Side-chain edits in a minibinder against an asterid dirigent protein

A tyrosine flanked by two phenylalanines marks the center of the site on this target, a dirigent protein from asterids. The starting binder, a 94-residue helical protein, lays its C-terminal strand between two target strands, forming backbone hydrogen bonds with both, while its fourth helix rests against nearby loops.

Target sequence: MPVVLGVDESPKAVEQWFQKPSHRKEKLTKFHFYFHDIVSGKNPIAIHVAQANTTFTSPTLFGLVSMMDDTLTVGPEPDSEIVGRAQGVYGLVGLEDVGLLMTLNFVFTEGKYNGSTLSVLDRNPVFHKYREMPIVDGSGVFRVARGVATAKRI

Starting binder: SLPPELRRELEAYRASGPGGTAEQLRELLRLAEAVKAFAGRISADDVELLADVYESARKRVSDDPEAKRSIDAVYLMIVLELSGDAEVDVTVRN

Backbone model:
Amino acid sequence: MPVVLGVDESPKAVEQWFQKPSHRKEKLTKFHFYFHDIVSGKNPIAIHVAQANTTFTSPTLFGLVSMMDDTLTVGPEPDSEIVGRAQGVYGLVGLEDVGLLMTLNFVFTEGKYNGSTLSVLDRNPVFHKYREMPIVDGSGVFRVARGVATAKRI
Amino acid sequence: SLPPELRRELEAYRASGPGGTAEQLRELLRLAEAVKAFAGRISADDVELLADVYESARKRVSDDPEAKRSIDAVYLMIVLELSGDAEVDVTVRN
């Protein structure tokens, strides 16, 4: 079975990656996709996985944990060509004020980034039109990546 | 987008003045169930309207901590169950 996408993850290859002169300079990468969140109805792709016995009497739903696997597409239509998945968990972590902690990966399933990921660790400001999501790392071609993803509800 | 009639009801709730706390809570719960039953996608404008309704409801019961907690829980349940779409722009360096 050939290795898809050709990123060698062995310790020696990782060290060699850091030693290359071209990798000692920053490479800026920009791209764009659409995110589709389906949390209710017959086929939800985000599910509730844990709670405390007091979660549903809490005004902030403290202790609720959900897992998600949302579709990423090229165009705004849900049936547009898929480029990857947003996979992760979110939890309500505020005792008195709403605090939504999200940790997820953008997992690319098509093209030259297939098999690579970008990692998000984020406190979600649920009520905002725009949301900055810090990119705190990546894997594959995005090894040691730092950046920002900006989401705009449409 | 939320159906126009539901948006009009939400706008009317936002604009309504003080009333009995129980009546206000019952109306908010009815509207919340209607929003929760909506199977389509909500827009950014819909989210802003829902936030306005929430703030209005909370102000009307500002001296009733239990009512505030009920309103907070209802609103959060709505927000967590809404389906929606987002455009995402990514910039990274490595």

All structures and binding outcomes here are computational estimates, and none has been measured. Every edit is in the binder, and each mutant is built from and compared with the running best, initially the starting design.

1. V88I has a neutral predicted effect and is not kept. The strand valine touches target F33 and A151, and isoleucine also reaches F35, F106 and M133. This hydrophobic pocket has room for another carbon, but filling it brings no evident gain here.

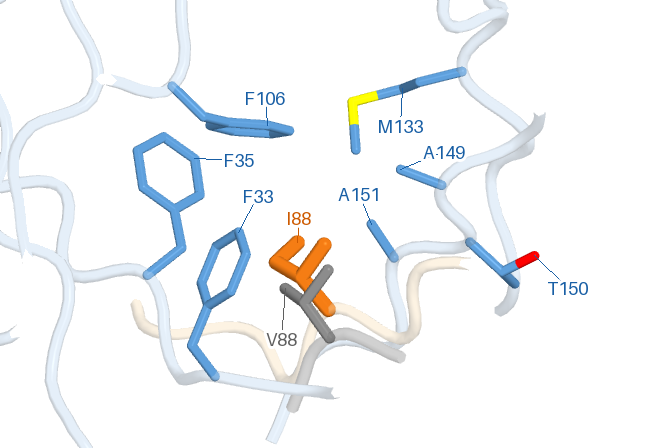
V88I beside target F33, F35, F106 and M133, with the old side chain gray, the new one orange and target residues blue. Here and below, any dashes link polar atoms that lie close in one sampled model; some don't hold up in repeat predictions, and the text doesn't count them.

2. D72Y with V92L leaves the prediction about level, and neither is retained. In the fourth helix, tyrosine replaces an aspartate with no stable contact and lies against target P59, T60 and V98. On the strand, leucine keeps valine's contacts with target L118, I135 and F142 but loses R146. Gains and losses may cancel.

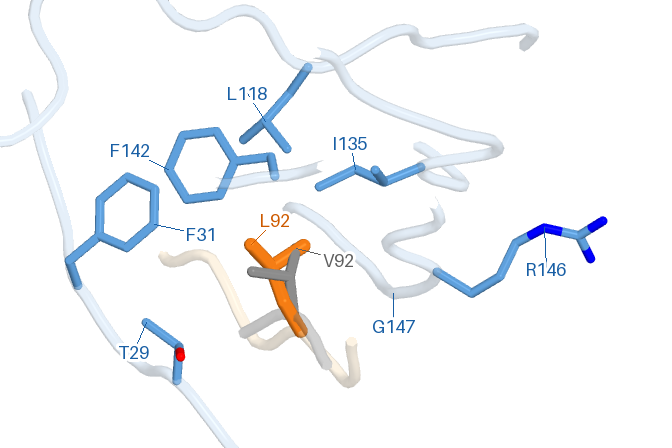
V92L among target L118, I135, F142 and R146.

3. D72G with V92L is neither favored nor disfavored by the calculation, so the starting design stands. Glycine only grazes target S58 and L61, and leucine behaves as before. With two very different partner edits giving the same outcome, leucine seems tolerable at binder position 92.

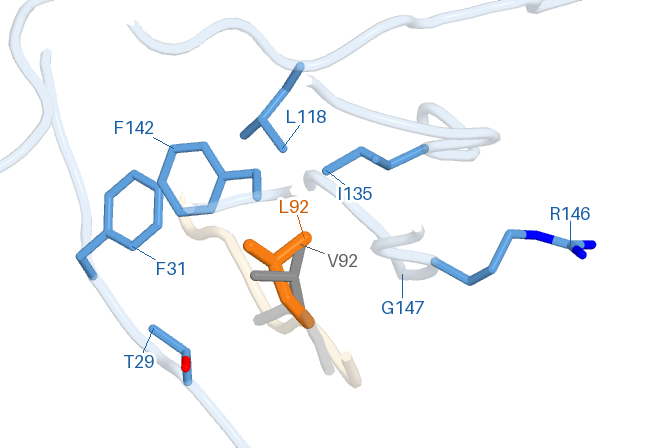
V92L near target T29, F31, L118 and F142.

4. L76F with V92N is disfavored by the calculation and dropped. No reliable binding arrangement emerges, so new contacts cannot be described. The original helix leucine sits against target T60, L61, L92 and V98, and the valine in a largely hydrophobic pocket. Phenylalanine may crowd the first site, or asparagine may be too polar for the second.

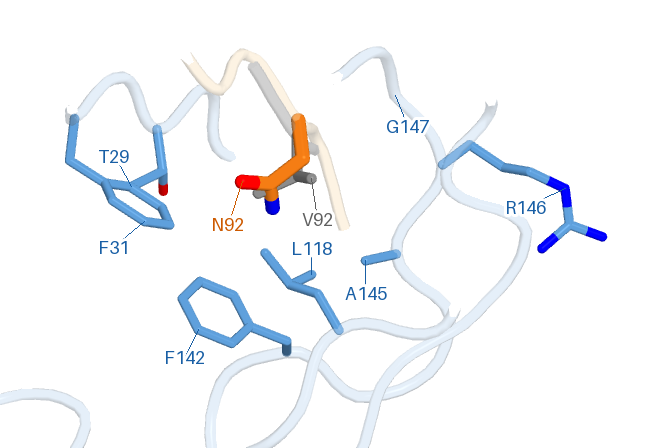
V92N with target T29, F31, L118 and F142.

5. For E87K the predicted effect is negligible, and the running best is unchanged. Lysine preserves the strand's backbone hydrogen bond to target K152 and its contact with Y34, and adds H32. Tolerance of a charge reversal suggests that charge matters little here.

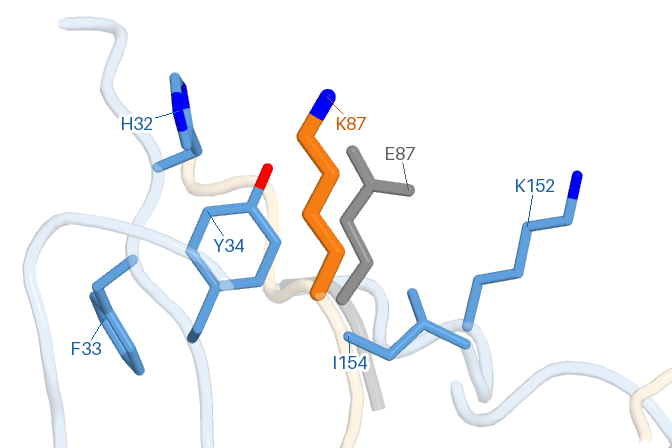
E87K beside target H32, Y34 and K152.

6. R93N makes no appreciable difference to the prediction and is set aside. Near the strand's end, arginine forms a salt bridge with target E26 and touches L28. Asparagine instead hydrogen-bonds to E26 and the K27 backbone, which may compensate.

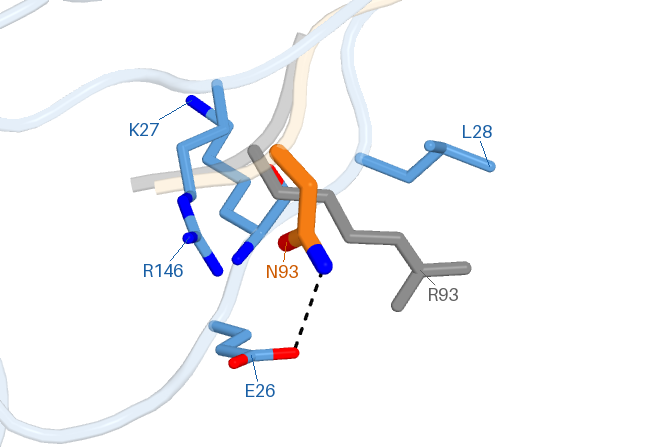
R93N near target E26, K27 and L28.

7. D72M is strongly favored by the calculation and becomes the running best. Where aspartate had no lasting partner, methionine lies against target P59. Binder Y54 also gains a hydrogen bond to the P59 backbone and contact with target V98, and binder A73 meets target F56. A flexible nonpolar chain plausibly helps seat the helices on this loop. Contact with the proline is not a full explanation, since tyrosine also made it, without benefit when paired with V92L.

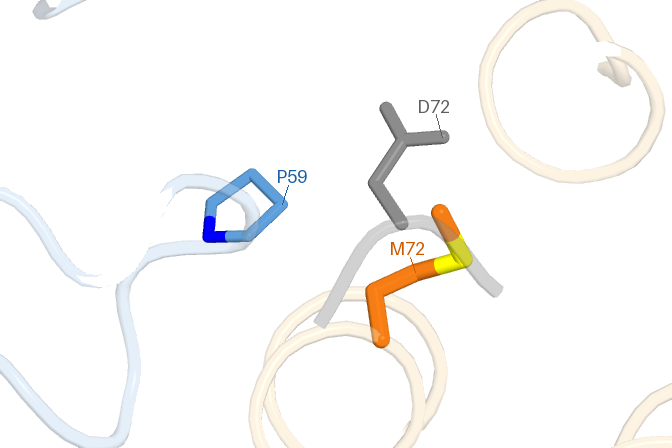
D72M next to target P59.

8. T91S has a large negative predicted effect and is discarded. Serine retains the strand's backbone bond to target V148 and contact with K30, but loses L28. Farther away, binder M72, A73 and L76 lose contacts with target P59, F56 and T60. Threonine's branched side chain may steady the strand, though the contacts do not explain how so small a change reaches the helix.

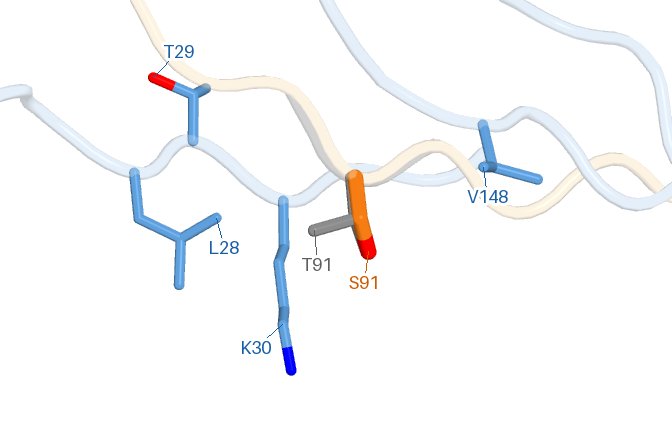
T91S beside target L28, K30 and V148.

9. E87I with R93Y comes out about even in the calculation and is not adopted. Isoleucine gives up glutamate's hydrogen bond to target H32 and lies on Y34 and I154. Tyrosine trades the salt bridge to target E26 for packing against E26 and L28. Both keep their backbone bonds, which may matter more than their charges.

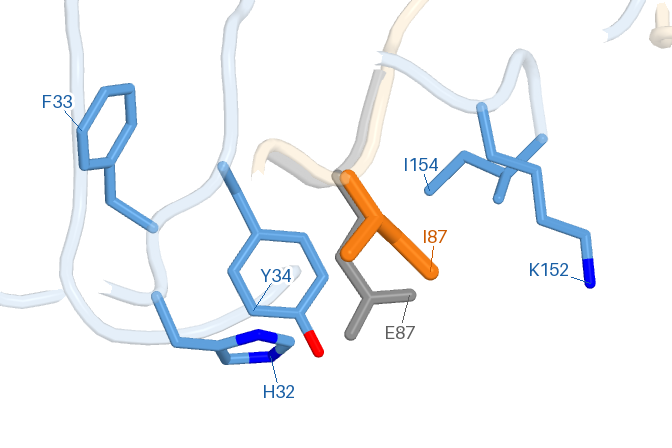
E87I among target H32, Y34 and I154.

10. The predicted effect of E9K with V88I is positive, and both enter the running best. Isoleucine again extends to target F35 and F106, and binder A44 gains a backbone bond to target I154. Position 9, in the binder's first helix, has no steady target contact before or after. Because V88I was neutral on the starting design, the gain could reflect the lysine, the combination or the M72 background.

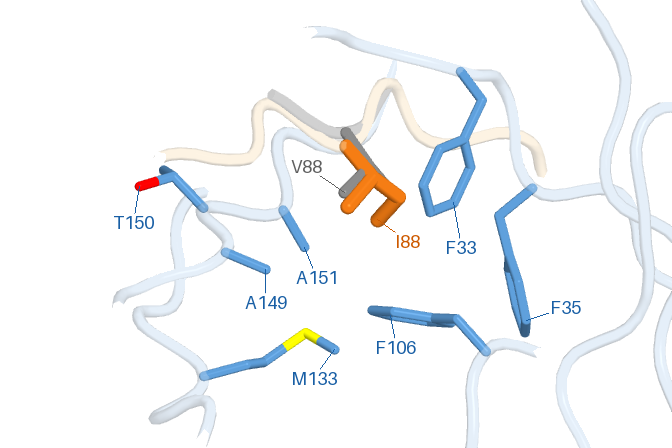
V88I facing target F33, F35, F106 and A151.

11. D85E with T91N gives no clear predicted change, and neither is carried forward. In the loop before the strand, glutamate replaces aspartate's hydrogen bond to target H36 with simple packing. Asparagine loses target L28 just as serine did, so that loss alone probably does not account for the T91S penalty.

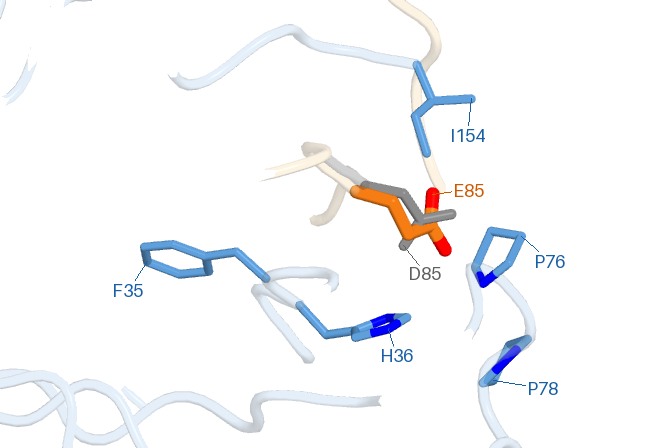
D85E near target H36 and I154.

12. The calculation favors A86E with E87V, and this mutant becomes the running best. Alanine offered only a backbone bond to target F35, whereas glutamate adds packing against F35 and R153 and a salt bridge to R131. Valine exchanges a hydrogen bond to target Y34 for packing on both H32 and Y34. An acid beside two arginines is an attractive explanation, but the edits are not separated.

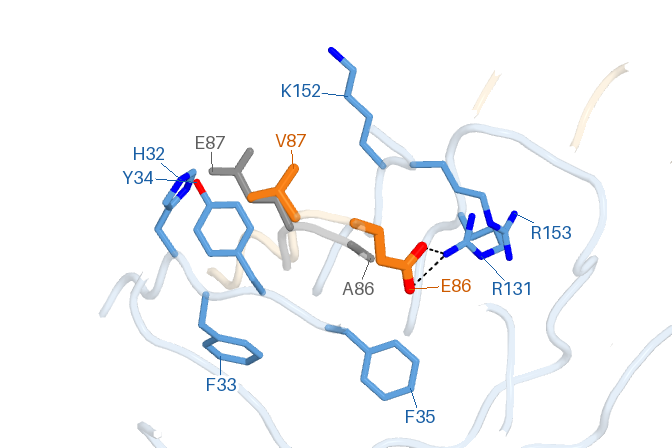
A86E and E87V with target H32, Y34, F35, R131 and R153.

13. E86Y is heavily disfavored by the calculation and is not kept. Tyrosine touches more of the target, adding A151 and K152, and hydrogen-bonds to R131 and R153, but it cannot form the salt bridge. Binder Y54 and R69 also lose their hold on target P59. The site appears to prefer a negative charge to a bulky ring that may displace the binder.

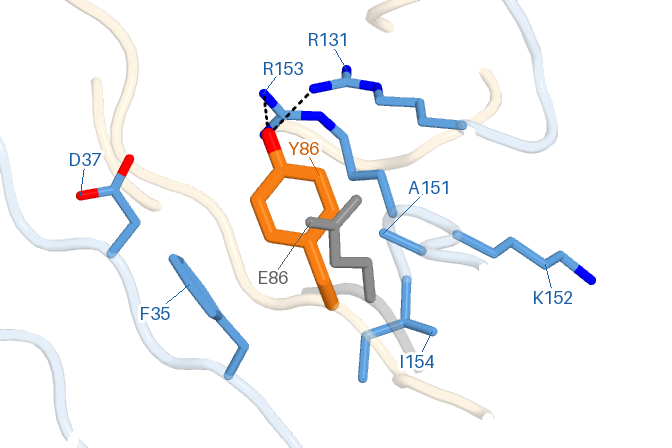
E86Y against target F35, R131 and R153.

14. V79I with L80M has a negative predicted effect, leaving the running best in place. In the fourth helix, isoleucine rests on target F127, which valine only brushed. Methionine keeps target L92 and gains Y90, but loses leucine's contact with V126 and its backbone bonds to V39 and S40. Those losses may explain the decline, although either edit could cause them.

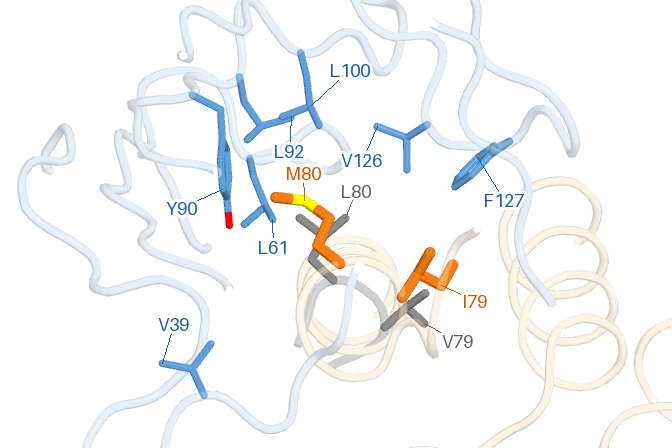
V79I and L80M near target V39, Y90, L92, V126 and F127.

15. E86A with I88V is disfavored in the calculation, and both reversions are rejected. Alanine forfeits the salt bridge to target R131 and packing on R153, while valine touches F35 but no longer reaches F106 or M133. Binder V87 is still present, so it evidently cannot sustain the predicted gains without these neighbors.

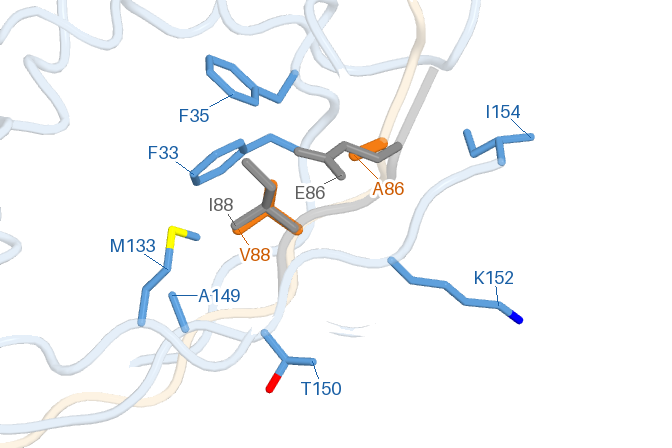
E86A and I88V beside target F33, F35 and M133.

16. With F38V and D89H the predicted effect is essentially nil, and neither is kept. Binder loop position 38 bonds to target K42 through its backbone, which valine preserves. On the strand, histidine packs against target H32 where aspartate hydrogen-bonded to it, and the backbone bond to T150 remains.

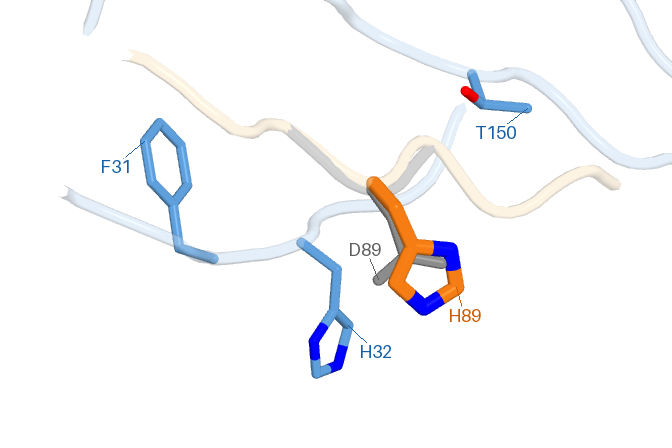
D89H next to target H32 and T150.

17. F38R scarcely moves the prediction and is not retained. Arginine makes no persistent target contact, and the backbone bond to target K42 disappears. This binder loop position seems to contribute little.

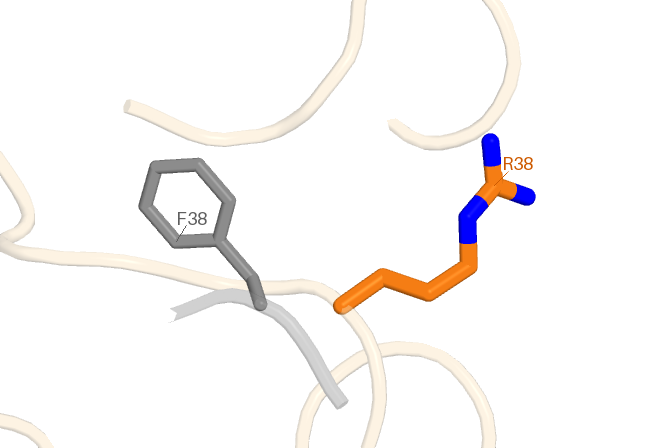
F38R, with no target residue close enough to be drawn.

The best design overall is mutant 12, which carries E9K, D72M, A86E, E87V and V88I. The calculation strongly favors it over the start and models its interface with confidence.

Final binder: SLPPELRRKLEAYRASGPGGTAEQLRELLRLAEAVKAFAGRISADDVELLADVYESARKRVSDDPEAKRSIMAVYLMIVLELSGDEVIDVTVRN

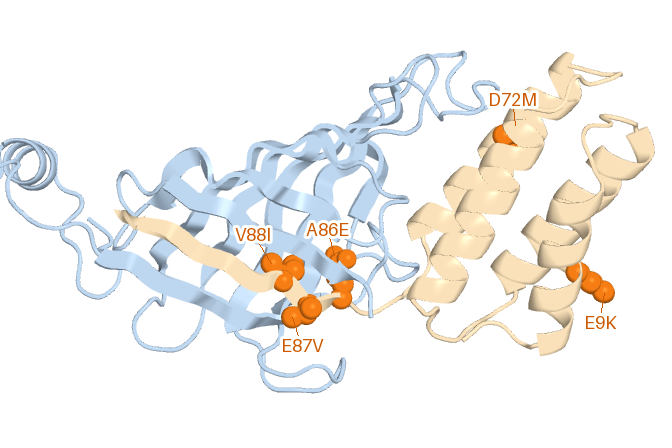
The final complex, with the target pale blue, the binder pale orange and side chains that differ from the start as orange spheres.

The predictions favor a binder whose strand, positions 86 to 94, pairs with both neighboring target strands. Along it, they favor glutamate at 86 for target R131, and aliphatic side chains at 88, 90 and 92 for the hydrophobic surface formed by target F31, F33, F106, L118, I135 and F142. Threonine is the safest choice at binder position 91, while 87, 89 and 93 tolerate varied chemistry.

In the fourth helix, the predictions favor methionine at 72 against target P59, and retaining the leucines at 76 and 80, which cover target L61, L92, V98 and V126. They argue most strongly against tyrosine at binder position 86 and serine at 91, and also against the pairs L76F with V92N, V79I with L80M, and E86A with I88V. Additional contacts do not by themselves improve predicted binding, and the favored side chains appear to be those that suit their own pocket while leaving both strand and helices seated.